# Nanobody substitutions against a bacterial RelE/ParE family toxin

Target, a type II toxin-antitoxin system RelE/ParE family toxin: MLSETFEVQFTDEAIANYDRLDADMKRRVNTALNTLVNNPLFGPNITKLHGRYAGLYRYRVGRYRIIYRIDKQHRKCIIRGIRTRGKAYAP

Starting nanobody: QVQLQESGGGLVQAGGSLRLSCATSTHSRSPFMMAWFRQAPGKEREFVAVLNVLTGSTDYANSVKNRFTISRDNAKNTVYLQMNSLKPEDTAVYYCAASRRLSKNVANEELYNWGQGTQVTVSS

Folding the sequences together gives this model.
């Protein structure tokens, strides 16, 4: 059963990505992060990735993408990166 | 790695006020959540208040709503707990807590790194 919420965690790289955002983008990303706490699986800005990126998800925030994976067993959403569209899927 | 140092505890009469402070010291990124918990003698530690550092939103245990206020100095990594209308049942060791995780399950102690605690004693 999907419980109410997920715990959102960041990799060190994702924290560094977040810290470099300007204030306006931080506010927009903060809204997205709260959405991911409630439901990281489905939503208008959420896309499940396939192919060589299988197991990852992206959340679109303007020109940026939040790239994350979901640990369903422990109800965790692990943010892997917050990068511009062209750089989102780099290592 | 995050170190937390509480201050501001002491003895106060019922109906009085105290302000607790929690200074953070770290060489890395700021936490996403800051919280206060408390532990009275012979009881389990309980959630008191939390601040989401990213959004500024707050939440409180029912027992302290409208009497306690958590806040943060934007220029410093310092979090406060303003405690008004204190009661003898507020007597406890108060702990500052910090997390780099974001969760609605804010009372889950596994989320946090902990300070050493500061004693608050409310006399009748």
């Amino acid at each position: 059963m999907l419980s109410e919420t997920f715990e959102v965690q960041f990799t060190d790289e994702a924290i560094a990505n977040y810290d470099r955002l300007d204030a306006d983008m931080k506010r927009r990303v903060n809204t997205a992060l709260n959405t991911l706490v409630n439901n990281p699986l489905f939503g208008p800005n959420i896309t499940k990735l396939h192919g060589r990126y299988a197991g990852l998800y992206r959340y679109r925030v303007g020109r940026y993408r939040i790239i994350y994976r979901i640990d369903k067993q422990h109800r965790k959403c692990i943010i892997r990166g917050i990068r511009t569209r062209g750089k989102a899927y780099a290592p | 790695q995050v170190q937390l140092q509480e201050s501001g505890g002491g003895l106060v009469q019922a109906g009085g006020s105290l302000r607790l402070s929690c200074a953070t010291s770290t060489h890395s990124r700021s936490p996403f959540m800051m919280a206060w918990f408390r532990q009275a003698p012979g009881k389990e530690r309980e959630f008191v208040a939390v601040l989401n550092v990213l959004t500024g939103s707050t939440d409180y245990a029912n027992s302290v709503k409208n009497r306690f206020t958590i806040s943060r100095d934007n220029a410093k990594n310092t979090v406060y707990l303003q405690m008004n209308s204190l009661k003898p049942e507020d007597t406890a060791v108060y702990y500052c807590a910090a997390s780099r995780r974001l969760s609605k399950n804010v009372a889950n102690e596994e989320l946090y790194n902990w300070g050493q605690g500061t004693q608050v004693t409310v006399s009748s």

The site comprised a target strand from Glu7 to Phe10, the loop before it, and nearby helical residues including Ile15, Asn30, Leu33 and Val37. The binder's CDR3 lay along the strand, while CDR1 and CDR2 reached the helices. Numbering is sequential along each chain and follows no antibody scheme.

All structures and effects came from prediction, and binding was never measured. Each variant carried one binder substitution and was compared with the parent sequence, the best design up to that point.

1. Leu102 to Val. This CDR3 leucine made a backbone-to-backbone hydrogen bond with target Val8 and packed against Leu33 and Val37. The variant ranked about level with the parent and was not kept. Valine retained the bond and the Val37 contact but lost Leu33, suggesting that a shorter aliphatic side chain could serve.

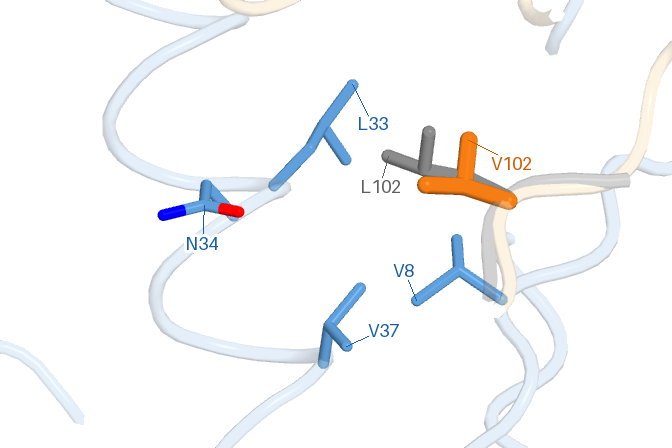
Leu102 to Val beside target Val8, Leu33 and Val37, with the old side chain gray, the new one orange and target residues blue. Dashes in these pictures mark polar contacts in a single prediction; the discussion ignores those that don't recur across predictions.

2. Arg101 to Phe. In CDR3, the arginine lay against target Glu7 and Gln9, forming a salt bridge with Glu7 but sitting near the like charge of Lys76. Predicted binding was weaker. No reliable pose emerged; a bulky ring may have suited this polar surface poorly.

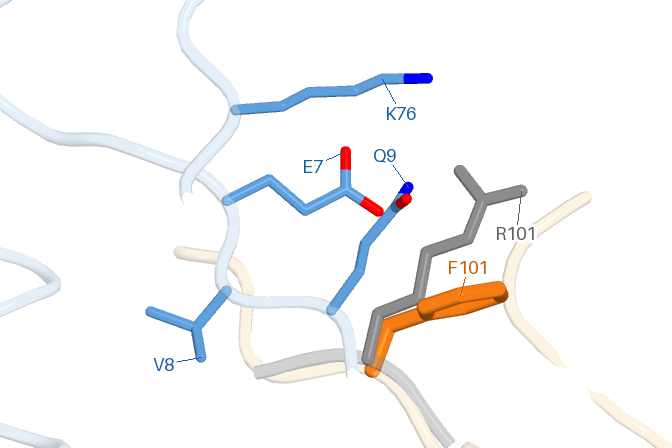
Arg101 to Phe near target Glu7, Gln9 and Lys76.

3. Arg29 to Asp. This CDR1 arginine rested on target Ile15 and paired with Asp19. Predicted affinity was essentially unchanged, and the parent was retained. Aspartate lost those contacts and approached the like-charged target Asp12, so the original salt bridge apparently contributed little.

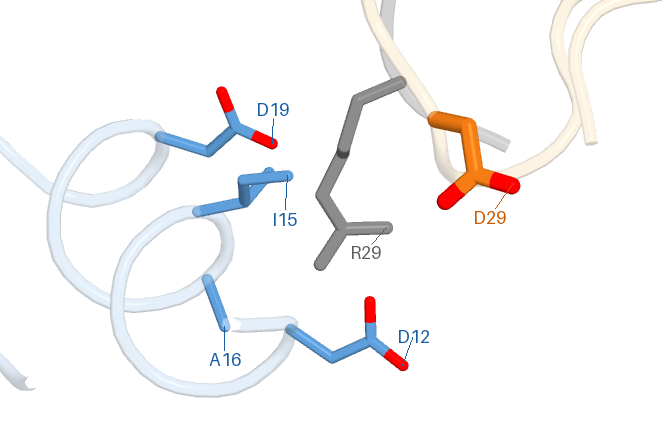
Arg29 to Asp near target Asp12, Ile15 and Asp19.

4. Leu102 to Lys. The leucine lay between target Val8, Leu33 and Val37. The modelled interaction became much weaker. The variant could not be placed confidently, plausibly because burying a charge among nonpolar side chains is costly.

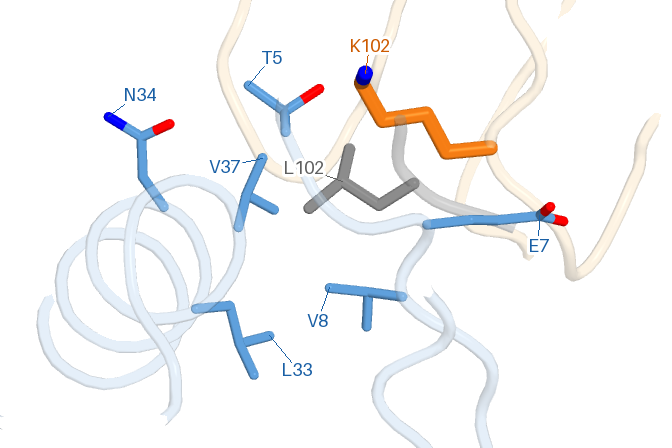
Leu102 to Lys among target Val8, Leu33 and Val37.

5. Leu54 to Phe. This CDR2 leucine packed against target Asn30 and made a backbone hydrogen bond to it. The predicted effect was negative. The pose was uncertain, but the rigid ring may have been hard to accommodate in this parent.

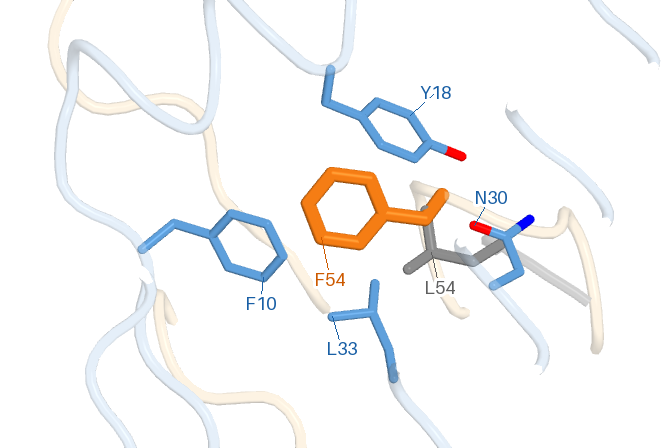
Leu54 to Phe near target Phe10, Tyr18, Asn30 and Leu33.

6. Leu54 to Glu. The same leucine, resting on target Asn30, was exchanged for an acid. This variant ranked far worse. It had no dependable pose, and a carboxylate probably fitted badly near the target's largely nonpolar Tyr18 and Leu33.

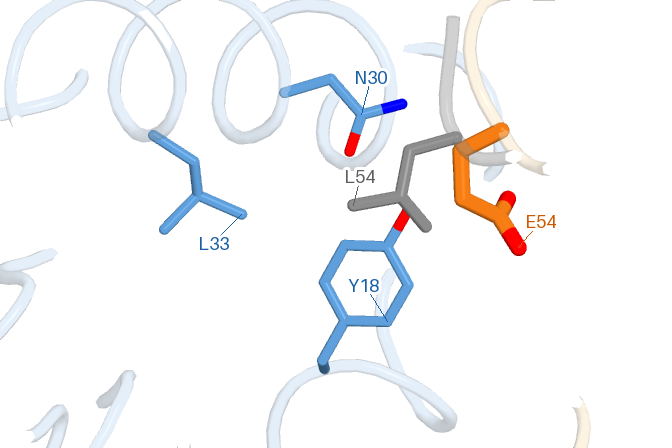
Leu54 to Glu, overlaid on the parent's pose, near target Tyr18, Asn30 and Leu33.

7. Arg101 to Ser. The arginine bridged to target Glu7, touched Gln9 and lay close to Lys76. Predicted binding was much stronger, and the variant became the parent sequence. Serine packed against Glu7 and hydrogen-bonded to it. Binder Phe32 gained contact with target Ile15, while binder Leu102 left Val37. A small, neutral side chain likely kept a polar link while relieving crowding and repulsion from Lys76.

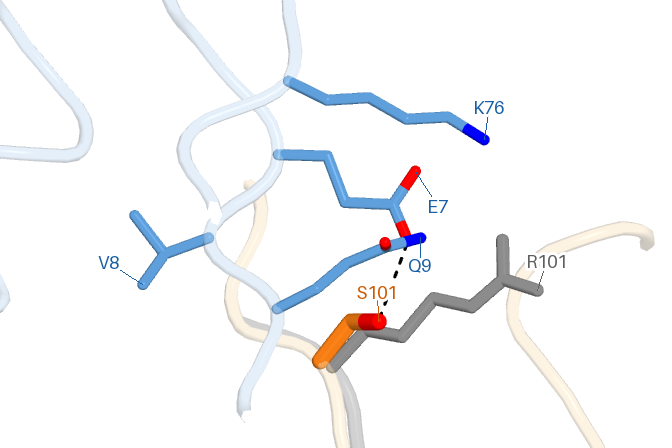
Arg101 to Ser beside target Glu7, Gln9 and Lys76.

8. Leu111 to Lys. This CDR3 leucine lay against target Glu7. Predicted affinity fell sharply. Lysine formed a salt bridge with Glu7 but came near target Lys76; binder Leu102 regained Val37, and binder Leu54 lost its contact with Tyr18. The ion pair apparently could not make up for replacing a nonpolar side chain with a charge.

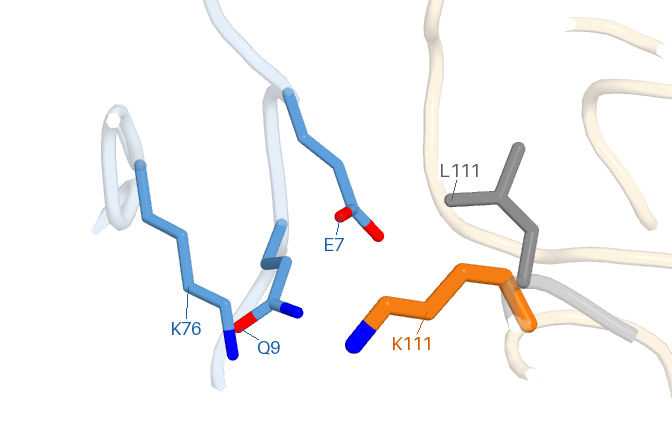
Leu111 to Lys near target Glu7, Gln9 and Lys76.

9. Leu54 to Trp. In this parent, the leucine touched target Tyr18 and Asn30, with a backbone hydrogen bond to the latter. The predicted effect was strongly negative. Tryptophan spread across Phe10, Tyr18, Asn30 and Leu33, and binder Thr55 met Asn30, but the hydrogen bond disappeared. The large ring may have displaced the loop despite its wider contact.

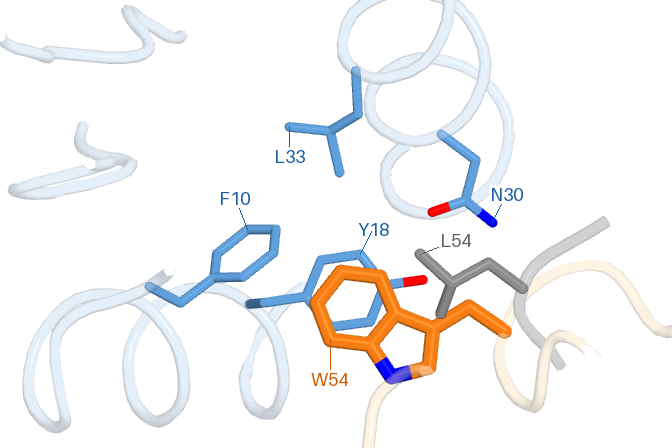
Leu54 to Trp against target Phe10, Tyr18, Asn30 and Leu33.

10. Ser101 to Tyr. The serine sat against target Glu7 and hydrogen-bonded to it. The variant ranked far below the parent. As with phenylalanine, no trustworthy pose was found, suggesting too little room for a ring, even one bearing a hydroxyl.

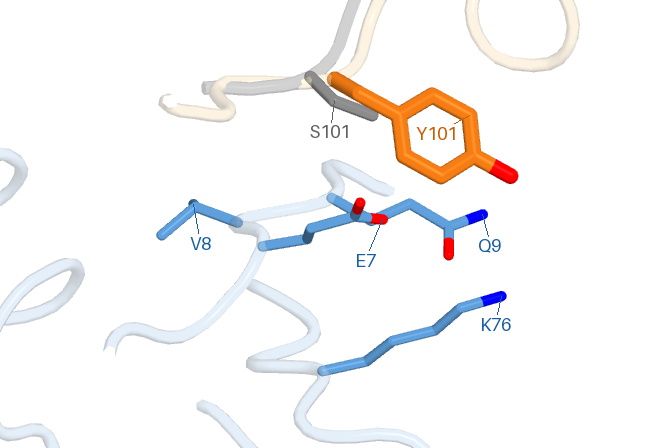
Ser101 to Tyr near target Glu7, Gln9 and Lys76.

11. Leu102 to Asn. The leucine now packed against target Phe10 and Leu33, with its backbone still bonded to Val8. Predicted binding was much weaker. The pose was unresolved. Asparagine is close to leucine in size, so polarity was the likelier cause.

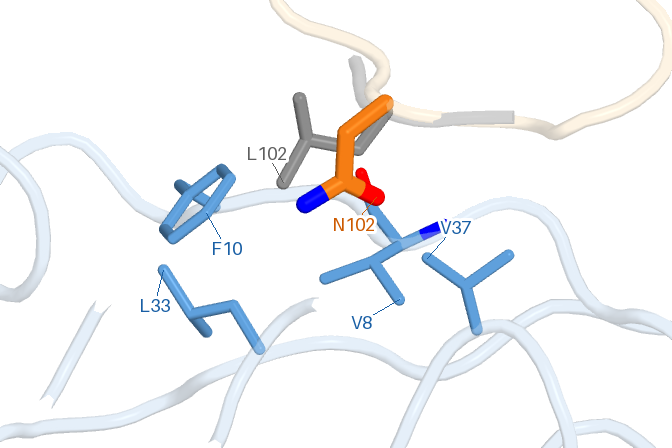
Leu102 to Asn, overlaid on the parent's pose, among target Val8, Phe10, Leu33 and Val37.

12. Thr55 to Asp. This CDR2 threonine only grazed target Asn34. The modelled interaction grew stronger, and the substitution was carried forward. Aspartate hydrogen-bonded to Asn34, and its carboxylate probably suited the amides along this side of the helix.

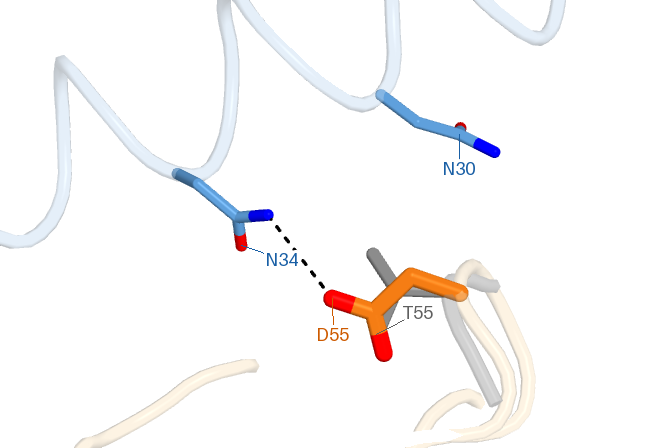
Thr55 to Asp beside target Asn30 and Asn34.

13. Leu111 to Lys. The leucine still packed against target Glu7, now in the parent carrying Asp55. Predicted affinity was again far lower. Lysine scarcely reached Glu7 this time, although binder Ser101 gained contact with Gln9. Both results were consistent with a need for leucine's nonpolar packing.

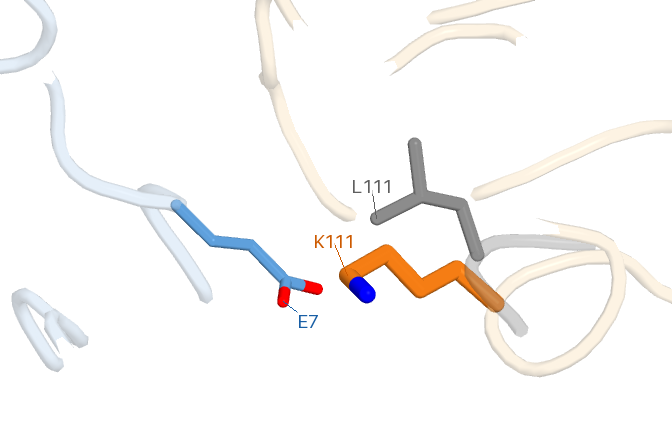
Leu111 to Lys near target Glu7.

14. Phe32 to Val. This CDR1 phenylalanine rested on target Phe10. The variant ranked better and became the new parent. Valine kept that contact, binder Leu54 also reached Phe10, binder Arg100 made a backbone-to-backbone hydrogen bond with it, and binder Arg29 packed against Asp12. The Arg29 salt bridge to target Asp19, the Leu54 packing on Asn30 and the Asp55 bond to Asn34 were lost. The smaller side chain may have let the loops settle closer to the strand.

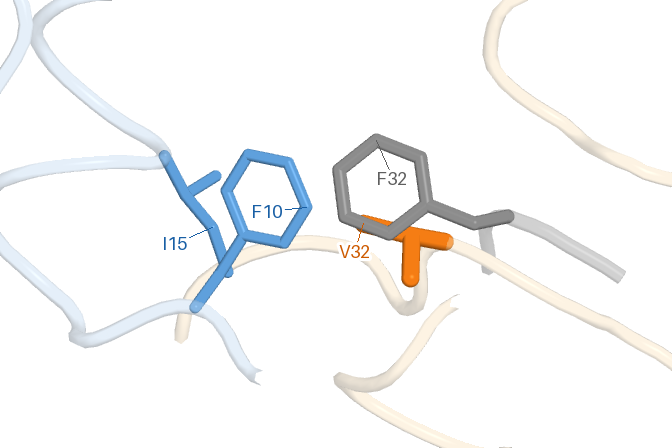
Phe32 to Val beside target Phe10 and Ile15.

15. Asp55 to Thr. The aspartate now made only marginal contact with target Asn30. Predicted binding was weaker after this reversion. Threonine packed against Asn30, and binder Lys104 gained a hydrogen bond to target Asn38 while leaving Leu2. These contacts did not explain the loss, but aspartate was evidently favored even without its Asn34 bond.

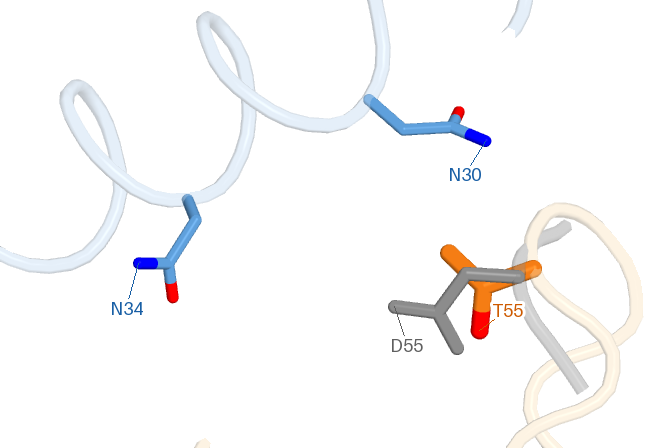
Asp55 to Thr beside target Asn30 and Asn34.

16. Asp55 to Glu. The aspartate, just brushing target Asn30, was lengthened by a methylene. The predicted effect was neutral, so Asp55 stayed. Glutamate packed against Asn30, and binder Lys104 hydrogen-bonded to target Asn38. Negative charge seemed to matter more here than length.

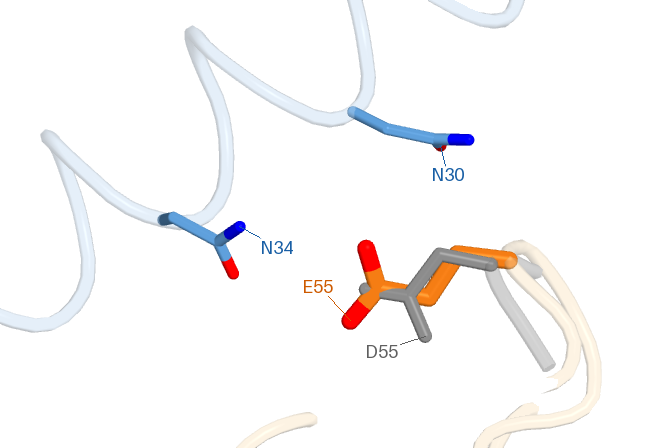
Asp55 to Glu beside target Asn30 and Asn34.

17. Leu54 to Trp. The leucine now lay against target Phe10 and Tyr18. The variant ranked about the same as the parent and was not adopted. Tryptophan kept both contacts, reached Leu33 and made a backbone hydrogen bond to Asn30, while binder Lys104 lost target Leu2. Val32 may have freed room that was lacking in variant 9, although Asp55 also distinguished the two parents.

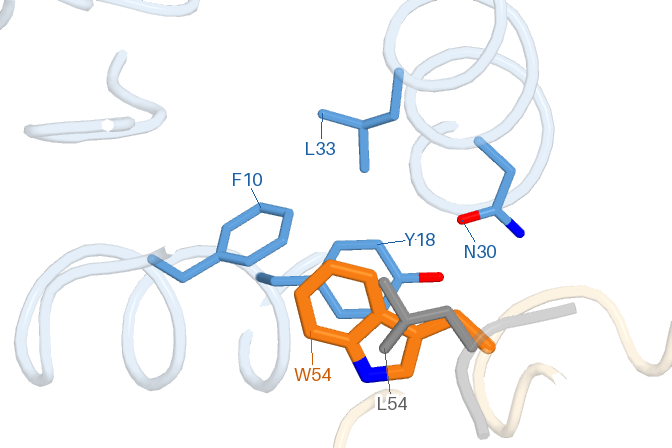
Leu54 to Trp against target Phe10, Tyr18, Asn30 and Leu33.

The best design was variant 14, combining Val32, Asp55 and Ser101. It ranked far better than the start, and its interface was predicted with confidence.

Final sequence: QVQLQESGGGLVQAGGSLRLSCATSTHSRSPVMMAWFRQAPGKEREFVAVLNVLDGSTDYANSVKNRFTISRDNAKNTVYLQMNSLKPEDTAVYYCAASRSLSKNVANEELYNWGQGTQVTVSS

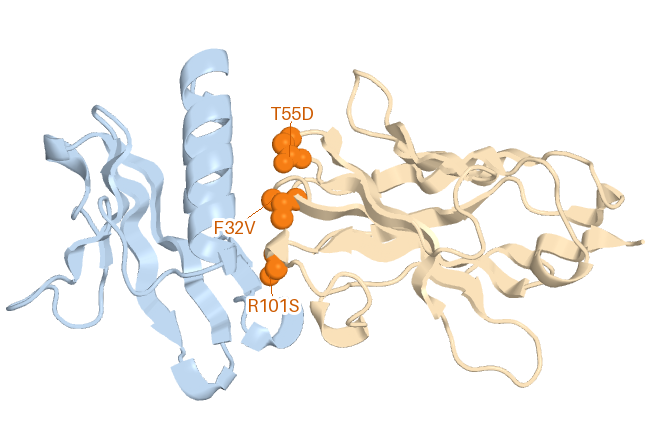
The final complex, with the target pale blue, the binder pale orange and side chains differing from the start as orange spheres.

Overall, the predictions favored a CDR3 paired with the target strand, with backbone bonds from binder Arg100 to Phe10 and from binder Leu102 to Val8. Binder position 102 needed an aliphatic side chain, position 101 did best with a small polar one facing target Glu7, and position 111 favored leucine over lysine. Around target Phe10, the preferred binder residues were valine at 32 and leucine at 54, with an acid at neighboring position 55. In the final model, binder Arg100 also formed a salt bridge with Asp12, and binder Lys104 packed against Leu2, Thr5 and Val37, though neither was varied.

The predictions disfavored rings or arginine at binder position 101, polar or charged residues at 102, glutamate at 54, and lysine at 111, even when it paired with target Glu7. Aromatic residues at 54 were at best tolerated, depending on the surrounding sequence.